Biochemist: The target is a flavodoxin-like domain-containing protein from Bacteroidia, possibly just one domain of it, and the binder is a nanobody.

The target sequence is MGEITSKTAIIFATNYGTTEKVAEYLAENIVRSKPSIFNVKDVSEIDLSKFDTVILGGSVYLGDIQKEMSDFCAKYTKELLEKKLGLFLCGIEPEMVRQDEELKMAYPKALYNHAQATAFVGGEIHMELLNPSQKFITQTLLGIKTSSSFLQYDLIDIFICQMELNDSKCNICD

The starting nanobody is QVQLVESGGGLVQAEGSLRLSCLVSGDVISLAVVGWYRQAPGKQREFVARILLDGSTQYADSVRGRFTISKDNSKKTLYLQMGSLQPEDTAVYYCRLDIWISYWGQGTQVTVSS

Backbone model:
């Protein structure tokens, strides 16, 4: 494998901070160049010509990928199709088949089919950020009473490997 | 336990209209993202429309301007008003509700004849 220095953008949308946590972990574990990290809510425009690799991340927290991420994908579809693309999704769906369905539906089909790597990486429930009705439903439907993390860092590492951004992550299954 | 039951499908002529309904068991429709998806024969299930938690709506480009999503929290019902129907709208239509995980209905068939 030739050594190619890529310029990577990590672009995320988050309501509750979990997707940002994953973006920060990615940035700390990508070794060939320092990634630029963008919260899609904080930028009106991003110059994608500066990057050959783009990682997008959102959440289906309460069943919704962020509107801002959806709008970003629509605006930049042509440019993103020219990049080495990674897509990740935060959520707490426990069943793998449904995780795959959520991931496929969270992003435009053209981008999903183009992506070099995709991952459903788990998520978190932050009870302190929920309104009383949301707390009640979380407790009664899921039996979850306290803030919990279901993030799958081994899946994030596999994603980094599949994106060819850190070869040391390719041995995690061992 | 959350259950979703769709109704209102059927056979309709091109340019016709249908209104789909989805009854949501439990008192959860106001706390969730709710939407409609469809699957035509031999194709993958695709997004049609949804209502976000803030009440805003999103539509697939193929249905924008022709379909209207709405809900009535007191009746625990999600609606899809479909107008100007074309043969390519033929599909099984699924109701979906998202709180932390996704819940799906069994689907209702919509067939648009030319």
């Amino acid at each position: 494998m030739g050594e190619i220095t890529s310029k990577t953008a990590i672009i995320f949308a988050t309501n509750y901070g979990t997707t940002e946590k994953v973006a920060e972990y990615l940035a700390e574990n990508i070794v060939r160049s320092k990634p630029s990290i963008f919260n899609v809510k904080d930028v009106s425009e991003i110059d994608l010509s500066k990057f050959d690799t783009v990682i997008l991340g959102g959440s289906v927290y309460l069943g919704d990928i962020q509107k801002e991420m959806s709008d970003f994908c629509a605006k930049y579809t042509k440019e993103l199709l020219e990049k080495k693309l990674g897509l990740f999704l935060c959520g707490i769906e426990p069943e793998m088949v449904r995780q795959d369905e959520e991931l496929k539906m969270a992003y435009p089909k053209a981008l999903y089919n183009h992506a070099q790597a995709t991952a459903f990486v788990g998520g978190e429930i932050h009870m302190e950020l929920l309104n009383p009705s949301q707390k009640f439903i979380t407790q009664t439907l899921l039996g979850i009473k306290t803030s919990s993390s279901f993030l799958q860092y081994d899946l994030i590492d596999i994603f980094i490997c599949q994106m060819e951004l850190n070869d040391s992550k390719c041995n995690i299954c061992d | 336990q959350v259950q979703l039951v769709e109704s209102g499908g059927g056979l309709v002529q091109a340019e016709g209209s249908l209104r789909l309904s989805c009854l949501v068991s439990g008192d959860v429709i106001s706390l969730a993202v709710v939407g409609w998806y469809r699957q035509a024969p031999g194709k993958q299930r695709e997004f049609v429309a949804r209502i976000l938690l803030d009440g805003s709506t999103q539509y697939a480009d193929s249905v924008r301007g022709r379909f209207t999503i709405s809900k009535d929290n007191s009746k625990k019902t999600l609606y899809l008003q479909m107008g100007s129907l074309q043969p390519e709208d033929t599909a099984v239509y699924y109701c979906r509700l998202d709180i932390w995980i996704s819940y799906w209905g069994q689907g209702t068939q919509v067939t648009v004849s030319s």

Where is the site?

Structural biologist: It spans target loops around Leu62 and Ile92 and helices bearing Glu102, Met105, Ile137 and Leu141. The nanobody engages it mainly through CDR3. Numbering is sequential along each chain and follows no antibody scheme. All structures and binding outcomes here are computed, not measured.

Biochemist: True or false: W100L+I101P favors binding relative to the starting design, our incumbent.

Structural biologist: False; it is predicted to disfavor binding. In CDR3, Trp100 nestles among target Tyr61, Leu62, Ile92, Ile125, Leu130 and Leu142 and hydrogen-bonds to Thr138, while binder Ile101 meets target Glu93. The variant cannot be placed reliably. Leucine may underfill the pocket, or proline may distort the loop.

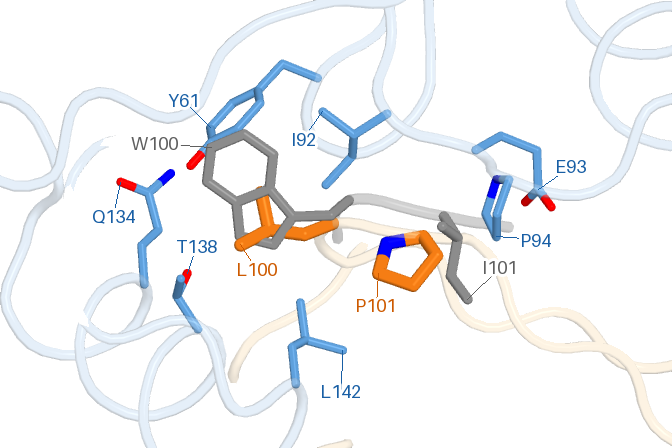
W100L+I101P near target Tyr61, Ile92, Glu93 and Thr138, with old side chains gray, new ones orange and target residues blue. These views use one predicted model apiece and draw its polar contacts as dashes; the discussion ignores those that don't recur across predictions.

Biochemist: Could you check whether V33S gives the target a stronger partner than the incumbent?

Structural biologist: No, a predicted equivalent, so the incumbent stays. CDR1's Val33 rests against target Gly63 and Asp64, whereas serine only grazes Leu62. Binder Arg50 and Arg96 gain salt bridges to target Asp64, but binder Ile99 loses its backbone hydrogen bond to Gly63. These changes may cancel.

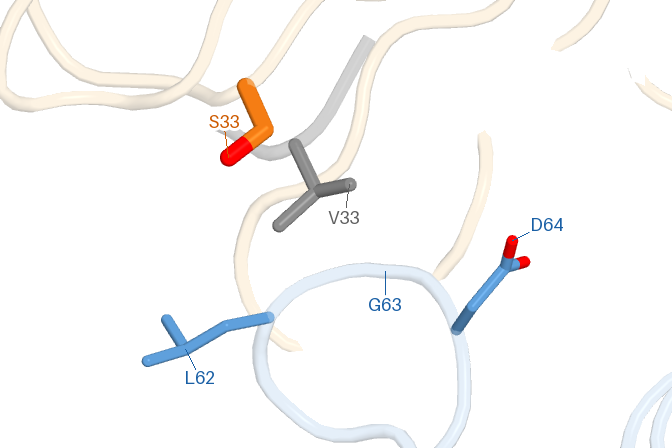
V33S beside target Leu62, Gly63 and Asp64.

Biochemist: Does L52K+Y103M retain, exceed or fall short of the incumbent's binding?

Structural biologist: It retains the predicted binding and is not adopted. CDR2's Leu52 skims target Asp64 and Lys67, and lysine only brushes Asp64. CDR3's Tyr103 just reaches target Leu141, while methionine finds no lasting contact. Both positions seem peripheral, though contacts elsewhere shuffle.

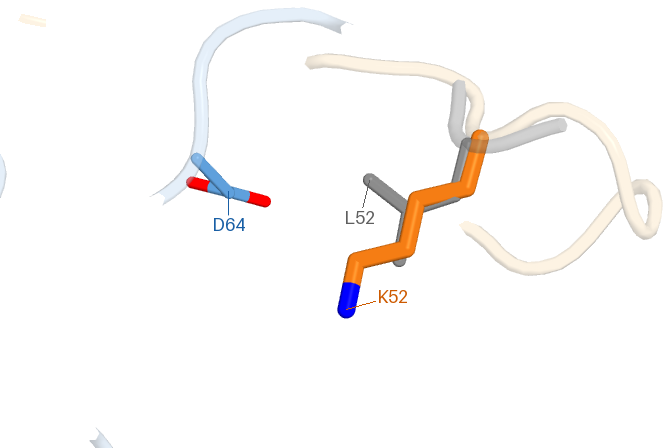
L52K near target Asp64, with the old binder overlaid on the new pose.

Biochemist: True or false: S102E improves on the incumbent.

Structural biologist: False; computed binding weakens. CDR3's Ser102 lightly touches target Glu93, Arg98 and Glu102. The variant has no dependable pose, but a longer, negative side chain could be repelled by those two target glutamates.

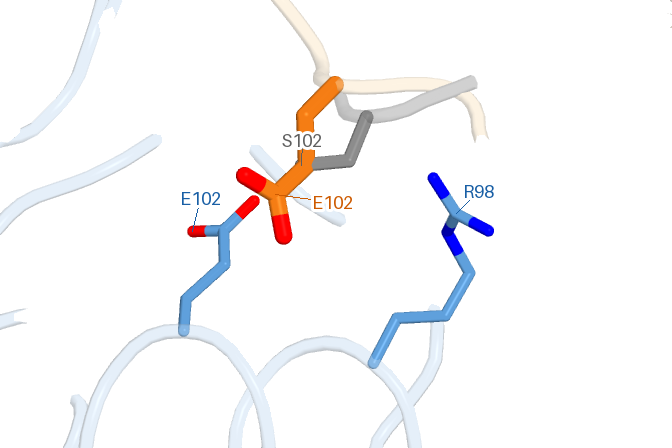
Binder S102E near target Arg98 and Glu102.

Biochemist: Does R50Y+I99V make a stronger partner than the incumbent?

Structural biologist: No, a weaker one is predicted. CDR2's Arg50 grazes target Ile65. CDR3's Ile99 lies against target Ile137 and Leu141, with backbone hydrogen bonds to Leu62 and Gly63. The edits remove a positive charge and trim a hydrophobic side chain, but the new geometry is uncertain and neither can be blamed alone.

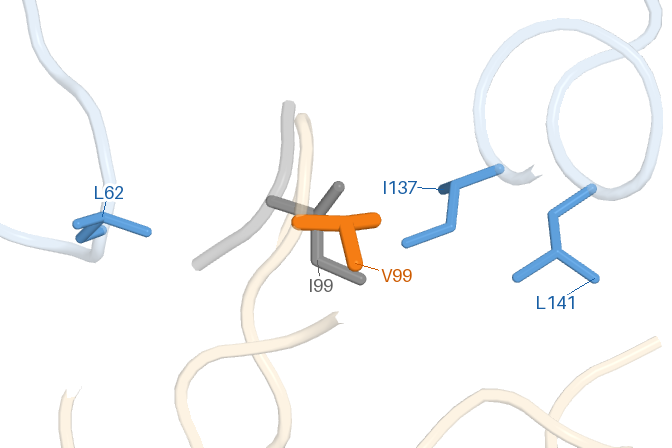
I99V beside target Leu62, Ile137 and Leu141.

Biochemist: Determine whether L31I+R50G retains, exceeds or falls short of the incumbent's binding.

Structural biologist: It falls short in the prediction. CDR1's Leu31 contacts target Ser133 and Ile137, and no trustworthy placement emerges for the variant. Both designs replacing binder Arg50 fare worse, hinting that it matters despite its faint contact, although each includes another edit.

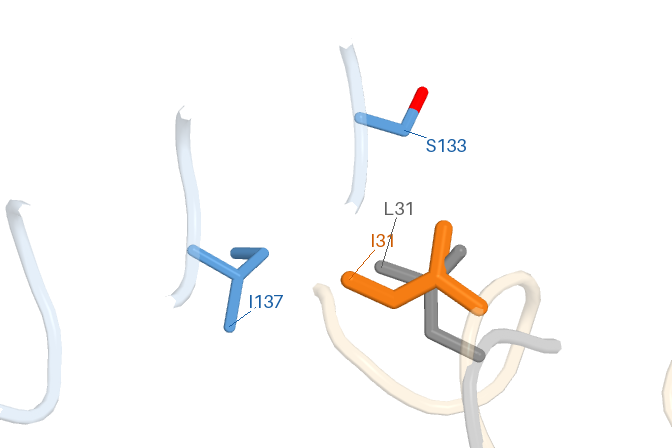
L31I beside target Ser133 and Ile137.

Biochemist: True or false: D98L+S102W favors binding over the incumbent.

Structural biologist: False; it is expected to disfavor binding. CDR3's Asp98 touches target Gly63 and lies near the similarly charged Glu102. Leucine removes that charge, but either it or the bulky tryptophan replacing binder Ser102 may fit poorly. The pose is too uncertain to say.

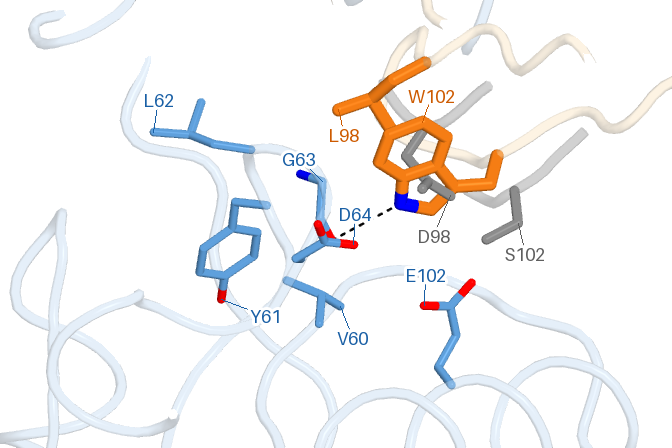
D98L+S102W with target Val60 through Asp64 and Glu102.

Biochemist: Could you check whether L31F+I101P gives a stronger partner than the incumbent?

Structural biologist: No, a weaker one, as modelled. The edits replace binder Leu31, against target Ser133 and Ile137, and binder Ile101, against target Glu93. The new contacts are unresolved. Proline restricts the backbone and appears in two losing designs, making it a suspect, though an unproven one.

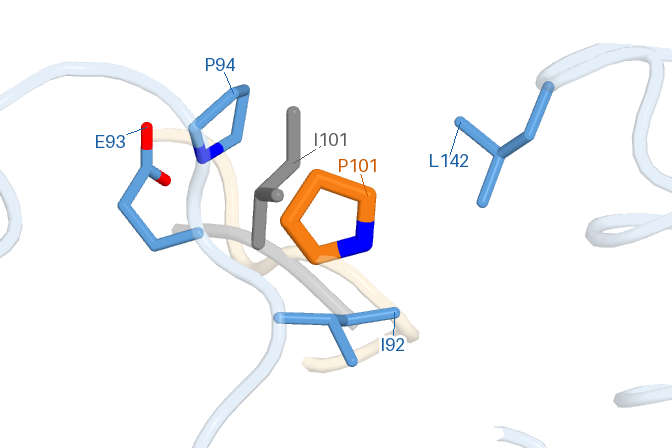
I101P near target Ile92, Glu93, Pro94 and Leu142.

Biochemist: Does D98Y+I99V retain, exceed or fall short of the incumbent's binding?

Structural biologist: It exceeds it in the prediction and becomes the incumbent. Binder Tyr98 spreads over target Val60, Leu62 and Gly63 and carries no negative charge near Glu102. Binder Val99 keeps target Ile137 and Leu141 but loses the backbone hydrogen bonds. New hydrogen bonds include framework Tyr37 to target Asp64. Relief of repulsion plausibly helps, but the two edits are not separated.

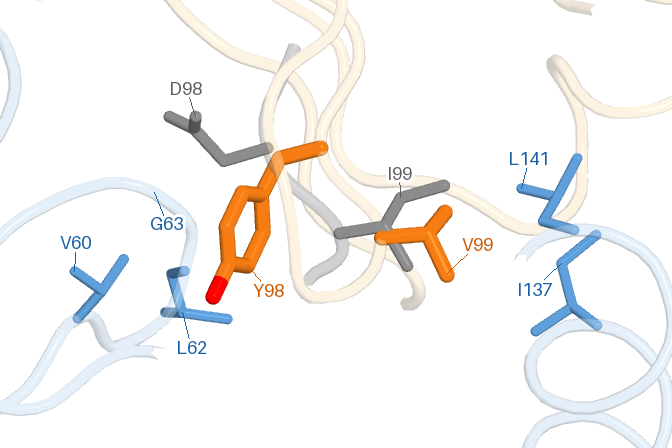
D98Y+I99V with target Val60, Leu62, Gly63, Ile137 and Leu141.

Biochemist: True or false: I101W+Y103V favors binding relative to this new incumbent.

Structural biologist: False; predicted binding drops. Binder Ile101 now fits against target Ile92, Glu93 and Leu142, while binder Tyr103 skims target Leu141 and Leu142. The variant settles into no clear pose. Tryptophan might crowd that space, or the tyrosine might be needed to support CDR3.

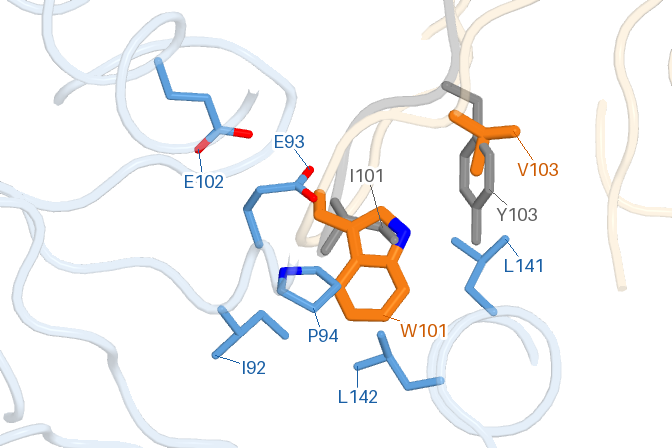
I101W+Y103V near target Ile92, Glu93, Leu141 and Leu142.

Biochemist: Does L31V+V99F give the target a stronger partner than the incumbent?

Structural biologist: Yes, a stronger one is predicted, and both edits carry forward. Binder Leu31 contacts target Phe136 and Ile137, whereas valine meets Ser133, Gln134 and Ile137. At binder position 99, phenylalanine keeps target Ile137 and trades Leu141 for Gln134 and Thr138. Together, the smaller and larger side chains may match this helix better.

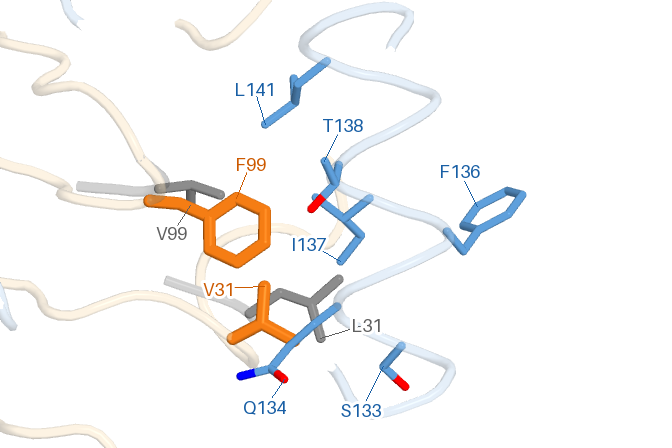
L31V+V99F along target Ser133, Gln134, Ile137 and Thr138.

Biochemist: Determine whether Y98H+F99S retains, exceeds or falls short of that incumbent's binding.

Structural biologist: It retains the computed binding, so the incumbent stands. Binder His98 keeps tyrosine's contacts, adding target Tyr61 and a hydrogen bond to the Gly63 backbone. Binder Ser99 holds only target Ile137, giving up Gln134 and Thr138. A gain on the loop may offset a loss on the helix.

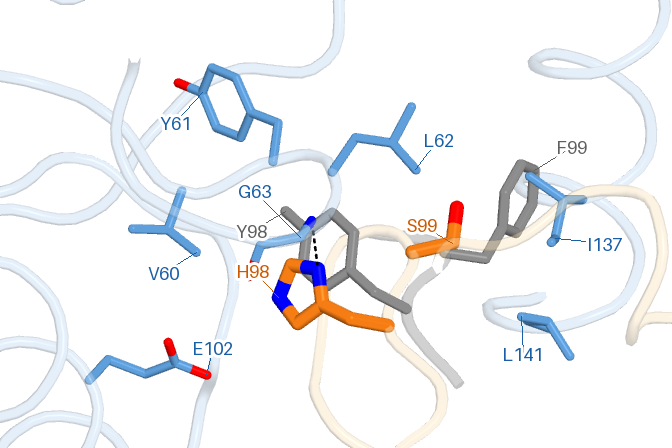
Y98H+F99S with target Val60 through Gly63 and Ile137.

Biochemist: True or false: Y98S alone favors binding over the incumbent.

Structural biologist: True, by prediction, and it becomes the incumbent. Serine gives up target Val60, keeps Leu62 and hydrogen-bonds to the Gly63 backbone, while binder Arg96 loses its own bond there. Binder Trp100 gains contact with target Tyr16 and a backbone hydrogen bond with Tyr61. A small polar residue may let CDR3 settle more closely against the loop.

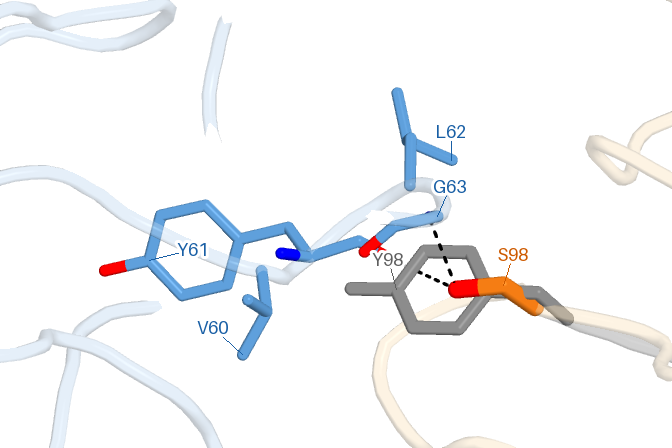
Y98S beside target Val60, Tyr61, Leu62 and Gly63.

Biochemist: Could you check whether S98I makes a stronger partner than that incumbent?

Structural biologist: No, a far weaker one is predicted. Isoleucine touches target Gly63 but loses serine's hydrogen bond to it and the contact with Leu62. Binder Arg96 also leaves Gly63. A branched, nonpolar side chain probably suits this stretch of target backbone poorly, so lacking charge is not enough.

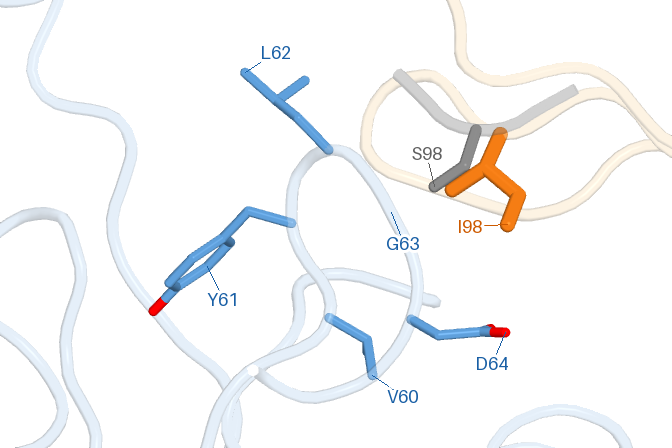
S98I beside target Val60 through Asp64.

Biochemist: Does S30D retain, exceed or fall short of the incumbent's binding?

Structural biologist: It retains the expected binding and is not kept. CDR1's Ser30 only brushes target Ile137, and aspartate makes no persistent contact. The charge is presumably tolerated because it sits at the rim.

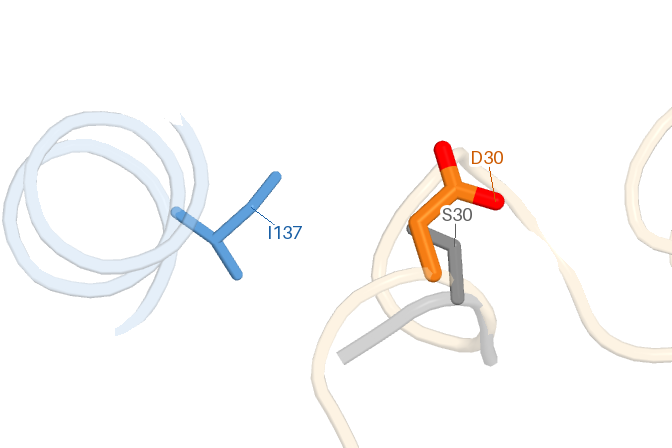
S30D near target Ile137.

Biochemist: True or false: V31D+R96Y favors binding relative to the incumbent.

Structural biologist: False; predicted binding is far worse. CDR3's Arg96 touches target Gly63 and forms salt bridges with Asp64 and Glu102, whereas tyrosine merely grazes Met105. Binder Tyr37 also loses its hydrogen bond to Asp64. Binder Asp31 keeps valine's contacts with target Gln134 and Ile137 and hydrogen-bonds to Ser133. The lost salt bridges seem the likelier cause, but a charge beside Ile137 could contribute.

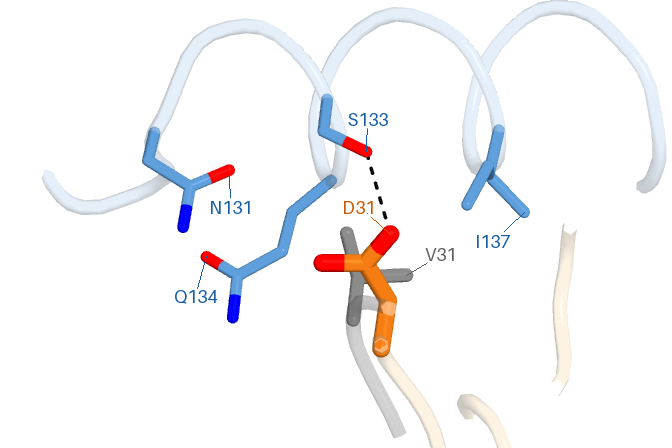
V31D near target Asn131, Ser133, Gln134 and Ile137.

Biochemist: Which design is best overall?

Structural biologist: The one carrying L31V+D98S+I99F relative to the start. Its predicted binding is far better than the starting design's, with moderate confidence in the modelled interface.

Its sequence is QVQLVESGGGLVQAEGSLRLSCLVSGDVISVAVVGWYRQAPGKQREFVARILLDGSTQYADSVRGRFTISKDNSKKTLYLQMGSLQPEDTAVYYCRLSFWISYWGQGTQVTVSS

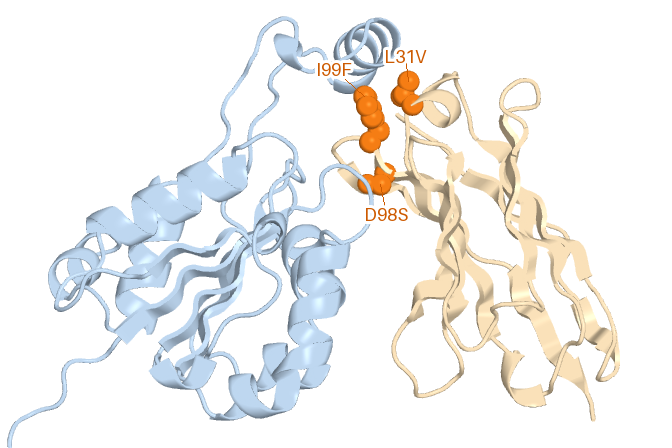
The whole final complex, with the target pale blue, the binder pale orange and side chains that differ from the start as orange spheres.

Biochemist: What does this target want from a binder?

Structural biologist: The predictions favor a small hydrogen-bonding residue at binder position 98, facing the target's Gly63 backbone. Serine there has the clearest support, from single edits. The other preferences rest mostly on contacts and paired edits. Binder Trp100 fills the hydrophobic pocket with a large aromatic ring, with Ile101 alongside, while compact Val31 and aromatic Phe99 cover the helix around target Ile137. Positive charge complements the acidic patch, with binder Arg50 and Arg96 pairing with target Asp64, and Arg96 also with target Glu102.

The predictions disfavor isoleucine at binder position 98 and glutamate at 102. Less certainly, they argue against proline or tryptophan at 101, shrinking Trp100 and removing either arginine. Binder positions 30, 52 and 103 tolerate some change, with no predicted gain from the edits tried.